Replacements in a nanobody designed against an anti-anti-sigma factor

The target is an anti-anti-sigma factor from Nocardioides.

Target sequence: MTTSVHTLSDVGATGDADGATIRLVGSFDARCTAEVRDALHALLAEHRTVVVDLAEVHGVDLTALRVLAAASHQAQREGHHVVLRGCGPAVRRLLHLSHLIRAVEVERVAVPA

Starting nanobody, numbered sequentially along its chain: EVQLLESGGGEVQPGGSLRLSCAASGSTLIVLDESWYRQAPGKQREWVSTIDVDGNTDYAESVKGRFTISRDNAKNTLYLQMSSLRAEDTAVYYCARTLRGYPPRSSAFTYWGQGTLVTVKP

The predicted pose of the binder on its target:
Amino acid sequence: MTTSVHTLSDVGATGDADGATIRLVGSFDARCTAEVRDALHALLAEHRTVVVDLAEVHGVDLTALRVLAAASHQAQREGHHVVLRGCGPAVRRLLHLSHLIRAVEVERVAVPA
Amino acid sequence: EVQLLESGGGEVQPGGSLRLSCAASGSTLIVLDESWYRQAPGKQREWVSTIDVDGNTDYAESVKGRFTISRDNAKNTLYLQMSSLRAEDTAVYYCARTLRGYPPRSSAFTYWGQGTLVTVKP
């Protein structure tokens, strides 16, 4: 348990009100799904759109992707969005094979000028 | 799990400089904002500076222009360069990692170091 949770809210550590981004690094698998689910629920309570940045995710399993799909589905029911950024080949492949690609919103890569 | 350990505190003359370090061991999947806080004797802990996951920095007004926060991702180490130190900077300094965008009012995603003492002698 952290100390004095609400004593630190006076300043708003980052001051960023634009939106919420969760950046993940390493292996995103069943061992950490509760952490990610809880973070998504917390951020969606404060923001209409939460971006999950997967650019530095090097391993992923189906359980982890199902957590993202479930969060995305629930967010849409409430008028919110969970958007995946930086889906590398491994993530894209598993989304396709599992038929979850239609259950998530994937940020489009802008075409370079 | 991440564990945070501050170092670099000590005694310094007014106008002097110190560099605090916060070494992290372990890891978390979610990348967190990194901050410095301080607590003077008999006072509430106060925010000093934050560097967010995107590298943007922010500072409390009382330290702006004198303190610089930075991070070395390769060493998993957060720094606070303190210059032009004053007596009111005397405090125990803590590093912390917190979830971006989550109201900083929740302890669920916050990690704290043990603290390092900075004393600015009169």

All structures and binding effects described here are computed predictions, not measurements.

Q: How does the binder replacement D33S alter predicted recognition of the target?

A: Recognition worsens in the prediction. Binder D33, in CDR1, has no steady partner on the target, yet with serine the binder cannot be placed reliably. The contacts do not explain why. The starting design remains the reference, meaning the best design so far, on which each trial builds.

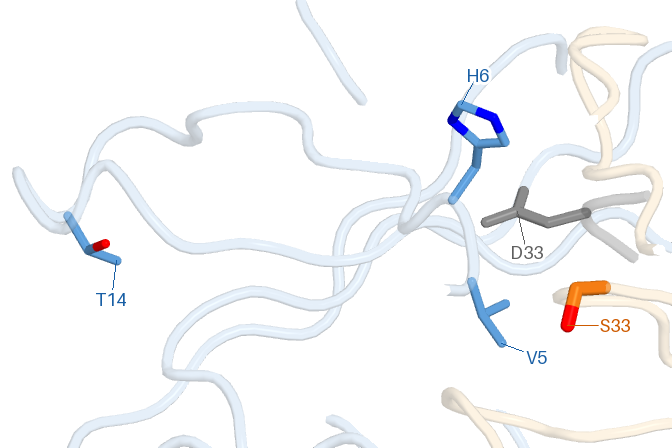
Binder D33S near target V5, H6 and T14, with the old side chain gray, the new one orange and target residues blue. Throughout, dashed lines are the polar contacts of just the one model drawn; the text follows the consensus of the predictions, so the two can differ.

Q: Does predicted binding rise after Y102F in CDR3?

A: Yes, it rises. Binder Y102 lies against target helix residues A42 and L43, whereas phenylalanine, lacking the hydroxyl, meets target V11 in a shifted pose. Binder T28 gains a hydrogen bond to target E35, and binder L29 adds packing on target V25 and G26, while binder P103 leaves target E46. The benefit may come from this wider rearrangement. Y102F enters the reference.

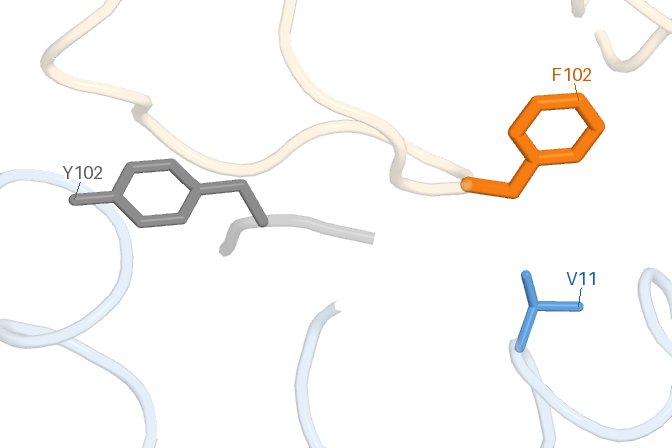
Binder Y102F with target V11.

Q: Is I30N in CDR1 expected to increase affinity?

A: No, a large decrease is expected. Binder I30 nestles against target I22, L24, E35 and V36, a mostly hydrophobic patch. Polar asparagine probably suits that surface poorly, and no dependable pose emerges.

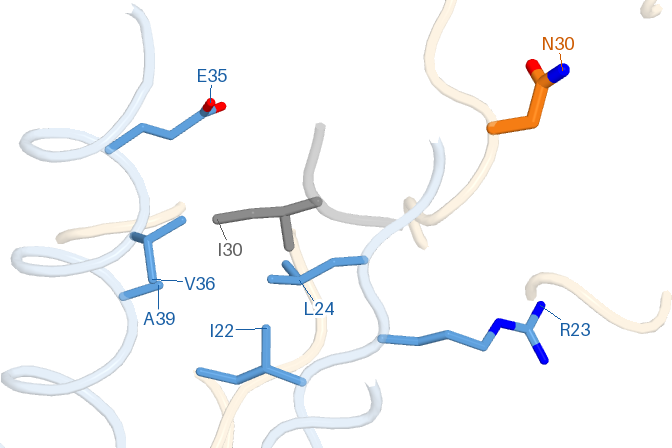
Binder I30N with target I22, L24, E35 and V36.

Q: Does pairing D54S in CDR2 with F109P in CDR3 weaken or strengthen the modelled association?

A: It weakens it greatly, leaving the binder's position uncertain. Binder D54 only grazes target R23, while binder F109 covers target helix residues E35, D38 and A39. Losing the aromatic ring is a plausible cause, but the trial does not separate the replacements.

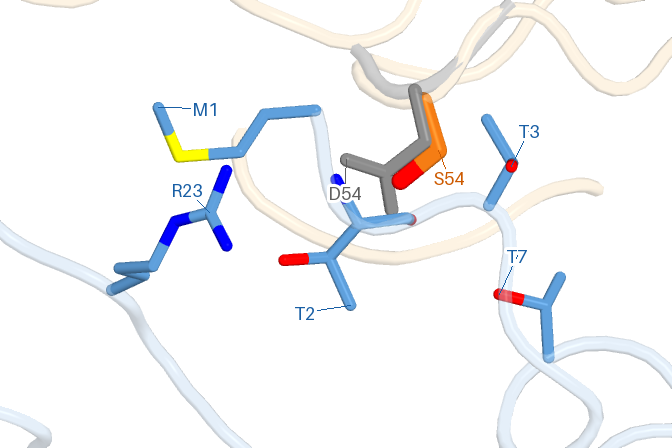
Binder D54S with target T3, T7 and R23.

Q: Is V31M in CDR1 likely to strengthen binding?

A: No, it is predicted to weaken it sharply. Binder V31 forms a backbone-to-backbone hydrogen bond with target strand residue R23 and rests against target R23 and V25. Methionine gives no reliable pose, perhaps because compact, branched valine better supports strand pairing.

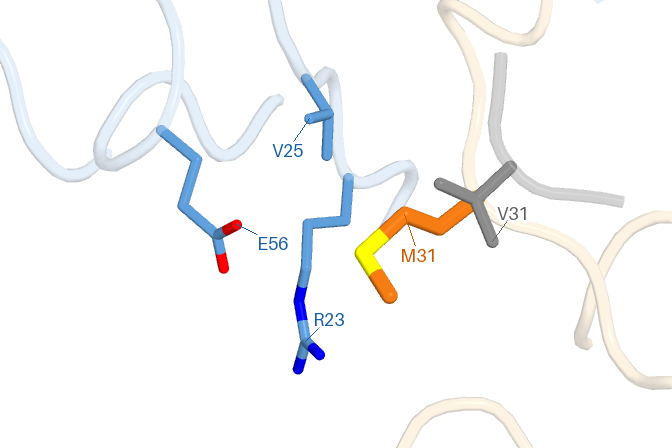
Binder V31M with target R23, V25 and E56.

Q: Which tag fits the prediction for N56S with Y111F: better, worse or tie?

A: Worse, by a wide margin and without a settled pose. Binder N56 in CDR2 only brushes target T7, while binder Y111 in CDR3 hydrogen-bonds to target E35. The hydroxyl missing from phenylalanine may matter, though either replacement could be responsible.

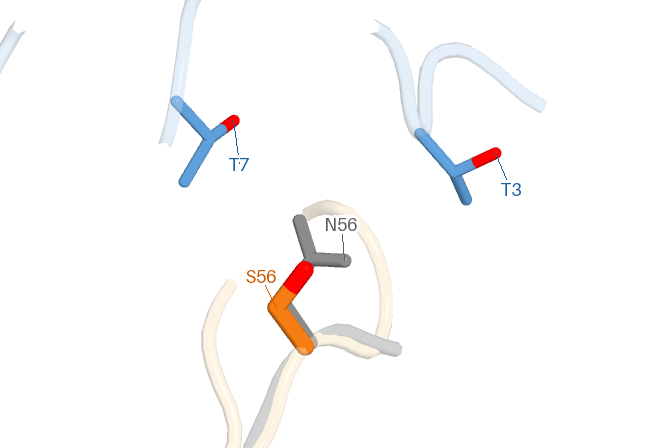
Binder N56S with target T3 and T7.

Q: How does D52R in CDR2 alter predicted recognition?

A: It worsens greatly. Binder D52 skims target T7, and the longer, oppositely charged arginine skims target G15 instead. The pose moves, costing binder T28 its hydrogen bond to target E35 and binder L29 its packing on target V25 and G26. The harm may therefore be indirect.

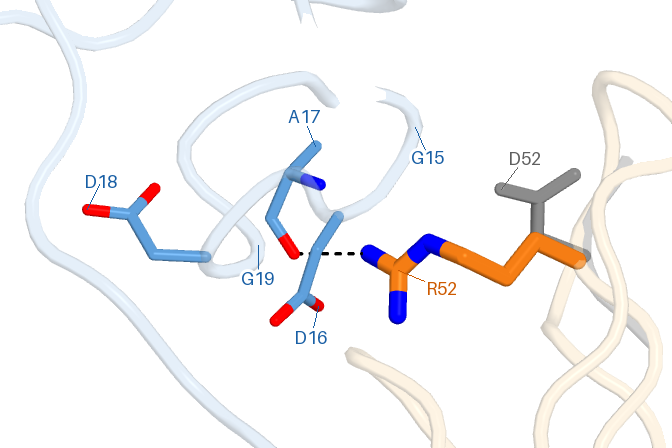
Binder D52R with target G15, D16 and D18.

Q: Does computed binding rise after L29F in CDR1 together with R100P in CDR3?

A: No, it stays about level, and the reference is kept. Binder L29 packs against target L24, V25, G26, F28 and C32. Phenylalanine retains the C32 packing and a backbone bond to target V25, and adds a backbone hydrogen bond to target E35. Binder position 100 makes little contact either way. As the pose shifts, binder T28 loses its bond to target E35, and binder L99 leaves target A39.

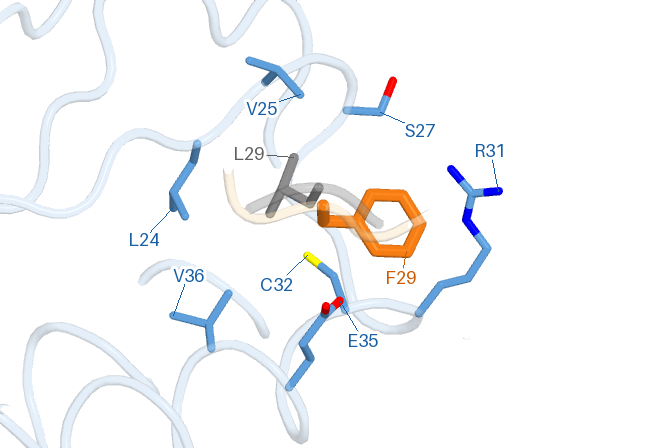
Binder L29F with target L24, V25, C32 and E35.

Q: Is R100P alone expected to increase affinity?

A: Yes, an increase is expected. Binder position 100 merely trades a glancing contact with target T7 for one with target T21, so proline may act by shaping the loop. In the shifted pose, target E35 gains backbone hydrogen bonds from binder L29 and I30, and binder T28 packs against it instead of bonding. Packing of binder L29 on target V25 and binder L99 on target A39 is lost. R100P joins the reference, and its benefit suggests that L29F was a cost in the previous trial.

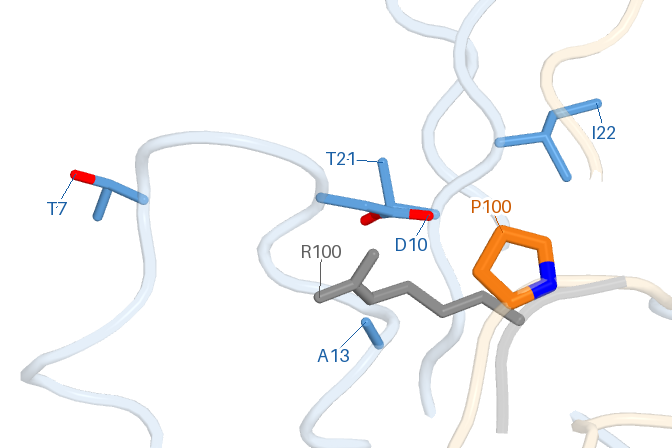
Binder R100P with target T7, T21 and I22.

Q: Does combining D52Y in CDR2 with A108W in CDR3 weaken or strengthen the modelled association?

A: It weakens it severely. Binder D52 and A108 scarcely reach target H6 and A42, respectively, and the variant has no trustworthy pose. Large rings may crowd these margins, but their separate effects are unknown.

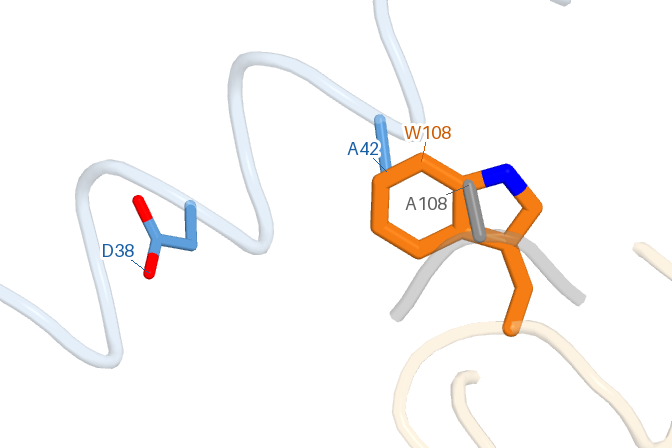
Binder A108W with target D38 and A42.

Q: Is V31P likely to strengthen binding?

A: No, much weaker binding is predicted, with no clear placement. Proline lacks an amide hydrogen and restricts the backbone, so it probably disrupts the pairing of binder V31 with target R23. Methionine keeps that hydrogen and also fares badly, so side-chain shape seems to matter too.

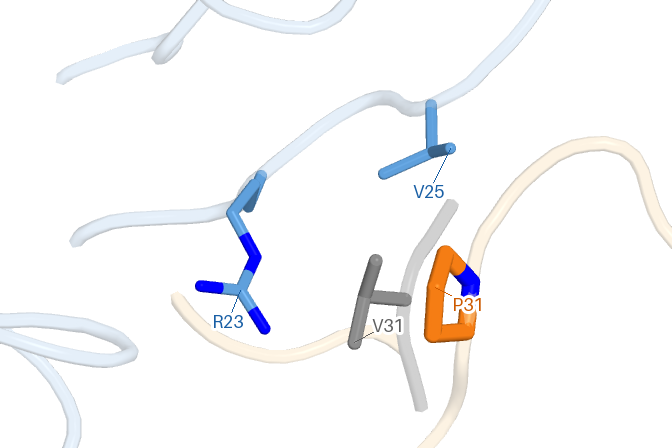
Binder V31P with target R23 and V25.

Q: Is the prediction for T28S in CDR1 with the reversal P100R better, worse or a tie?

A: Roughly a tie, so neither is carried forward. Binder S28 hydrogen-bonds to target E35 where threonine packed, while binder R100 brings its positive charge near target R23. In the altered pose, target E35 gains a bond from binder Y111 and loses one from binder I30. New bonds and charge repulsion may offset each other.

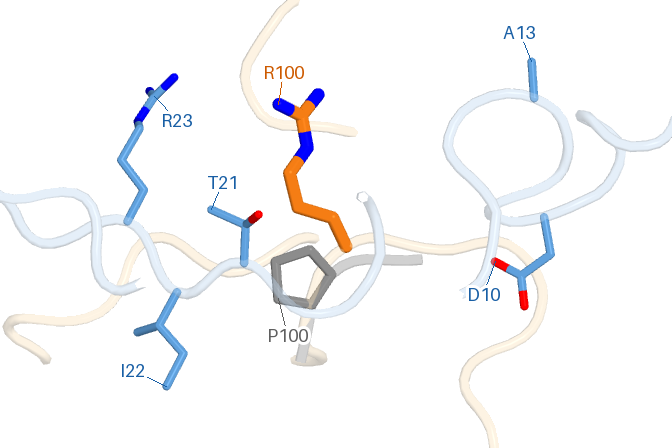
Binder P100R with target T21 and R23.

Q: How does I30E alter predicted recognition?

A: It worsens drastically, and the binder finds no convincing position. Binder I30 covers target I22, L24 and V36 and both packs against and bonds to target E35. Glutamate would put a negative charge on a greasy patch beside another acid. As with asparagine, the site appears to reject polarity.

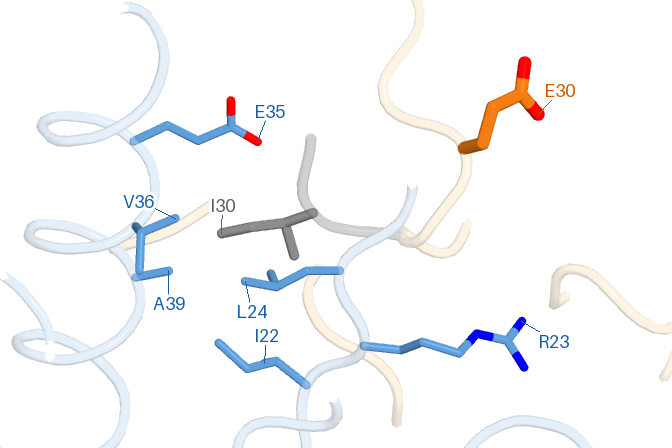
Binder I30E with target I22, L24, E35 and V36.

Q: Does predicted binding rise after G101V with the reversal F102Y, both in CDR3?

A: Yes, it rises greatly, and both enter the reference. Binder G101 has no steady contact, and valine only lightly meets target L43 and H47. Neither ring at binder position 102 now has a steady partner. The pose shifts, however: binder R105 forms a salt bridge with target E46, and binder T28 and Y111 hydrogen-bond to target E35. Binder T28 gives up its packing there, and binder L29 loses contacts with target G26 and E35. A reshaped loop may explain the gain, which cannot be assigned to either replacement alone.

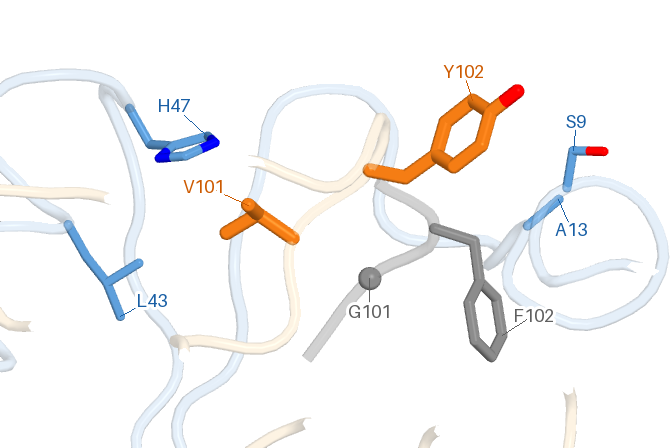
Binder G101V and F102Y with target S9, A13, L43 and H47.

Q: Is V31Y together with Y59N expected to increase affinity?

A: No, a steep decrease is expected, and the pose becomes uncertain. Binder V31 bonds to and leans on target R23, while binder Y59 in CDR2 has no lasting contact. Blaming the loss of valine would fit the earlier trials, but Y59N may contribute.

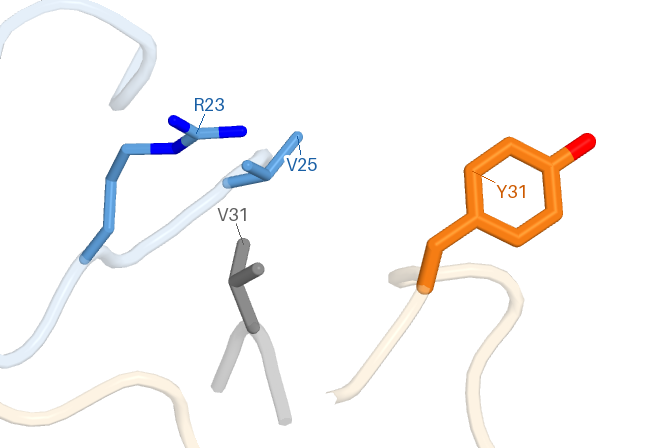
Binder V31Y with target R23 and V25.

Q: Does R105N in CDR3 weaken or strengthen the modelled association?

A: It weakens it greatly, leaving no reliable pose. Short, neutral asparagine cannot reproduce the salt bridge from binder R105 to target E46, which probably helps anchor this version of the loop.

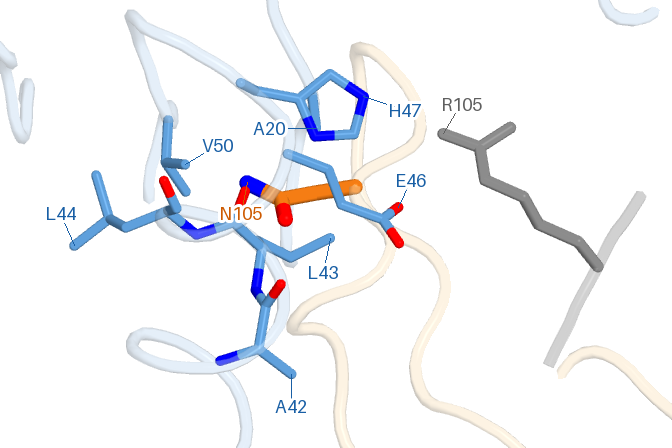
Binder R105N with target L43, E46 and H47.

The best design overall carries R100P and G101V, with position 102 back at tyrosine. It is predicted to bind far better than the start, through a confidently modelled interface.

Its sequence: EVQLLESGGGEVQPGGSLRLSCAASGSTLIVLDESWYRQAPGKQREWVSTIDVDGNTDYAESVKGRFTISRDNAKNTLYLQMSSLRAEDTAVYYCARTLPVYPPRSSAFTYWGQGTLVTVKP

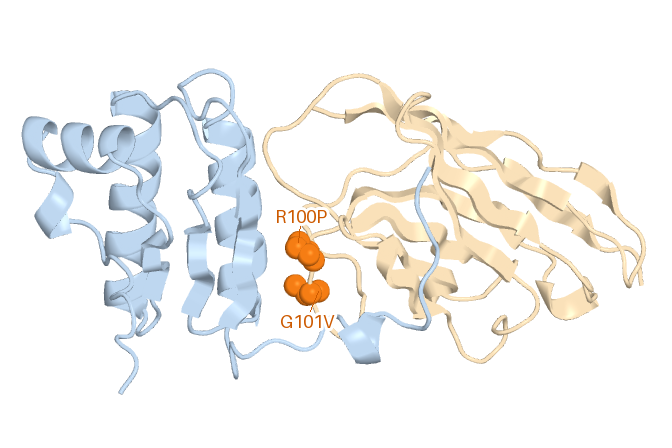
The final complex, with the target pale blue, the binder pale orange and the side chains from R100P and G101V as orange spheres.

Against this target, the predictions favor a CDR1 that combines hydrophobic packing with backbone pairing. That means leucine at binder position 29 against target L24, F28 and C32, isoleucine at 30 on the patch around target I22 and V36, and valine at 31 alongside target R23. Along the target helix, they favor hydroxyl groups at binder 28 and 111 for target E35, an aromatic ring at 109 over target D38 and A39, leucine at 99 against target L43, and arginine at 105 for target E46. The support for binder 28, 99, 109 and 111 rests on contacts or paired replacements only.

The predictions also favor binder P100 followed by V101 and Y102, apparently for loop shape more than direct contact. They argue against polar side chains at binder 30, replacing valine at 31, removing the charge at 105 and adding bulk at 29 or 52. Even a residue with no steady contact, such as binder D33, may not be free to change.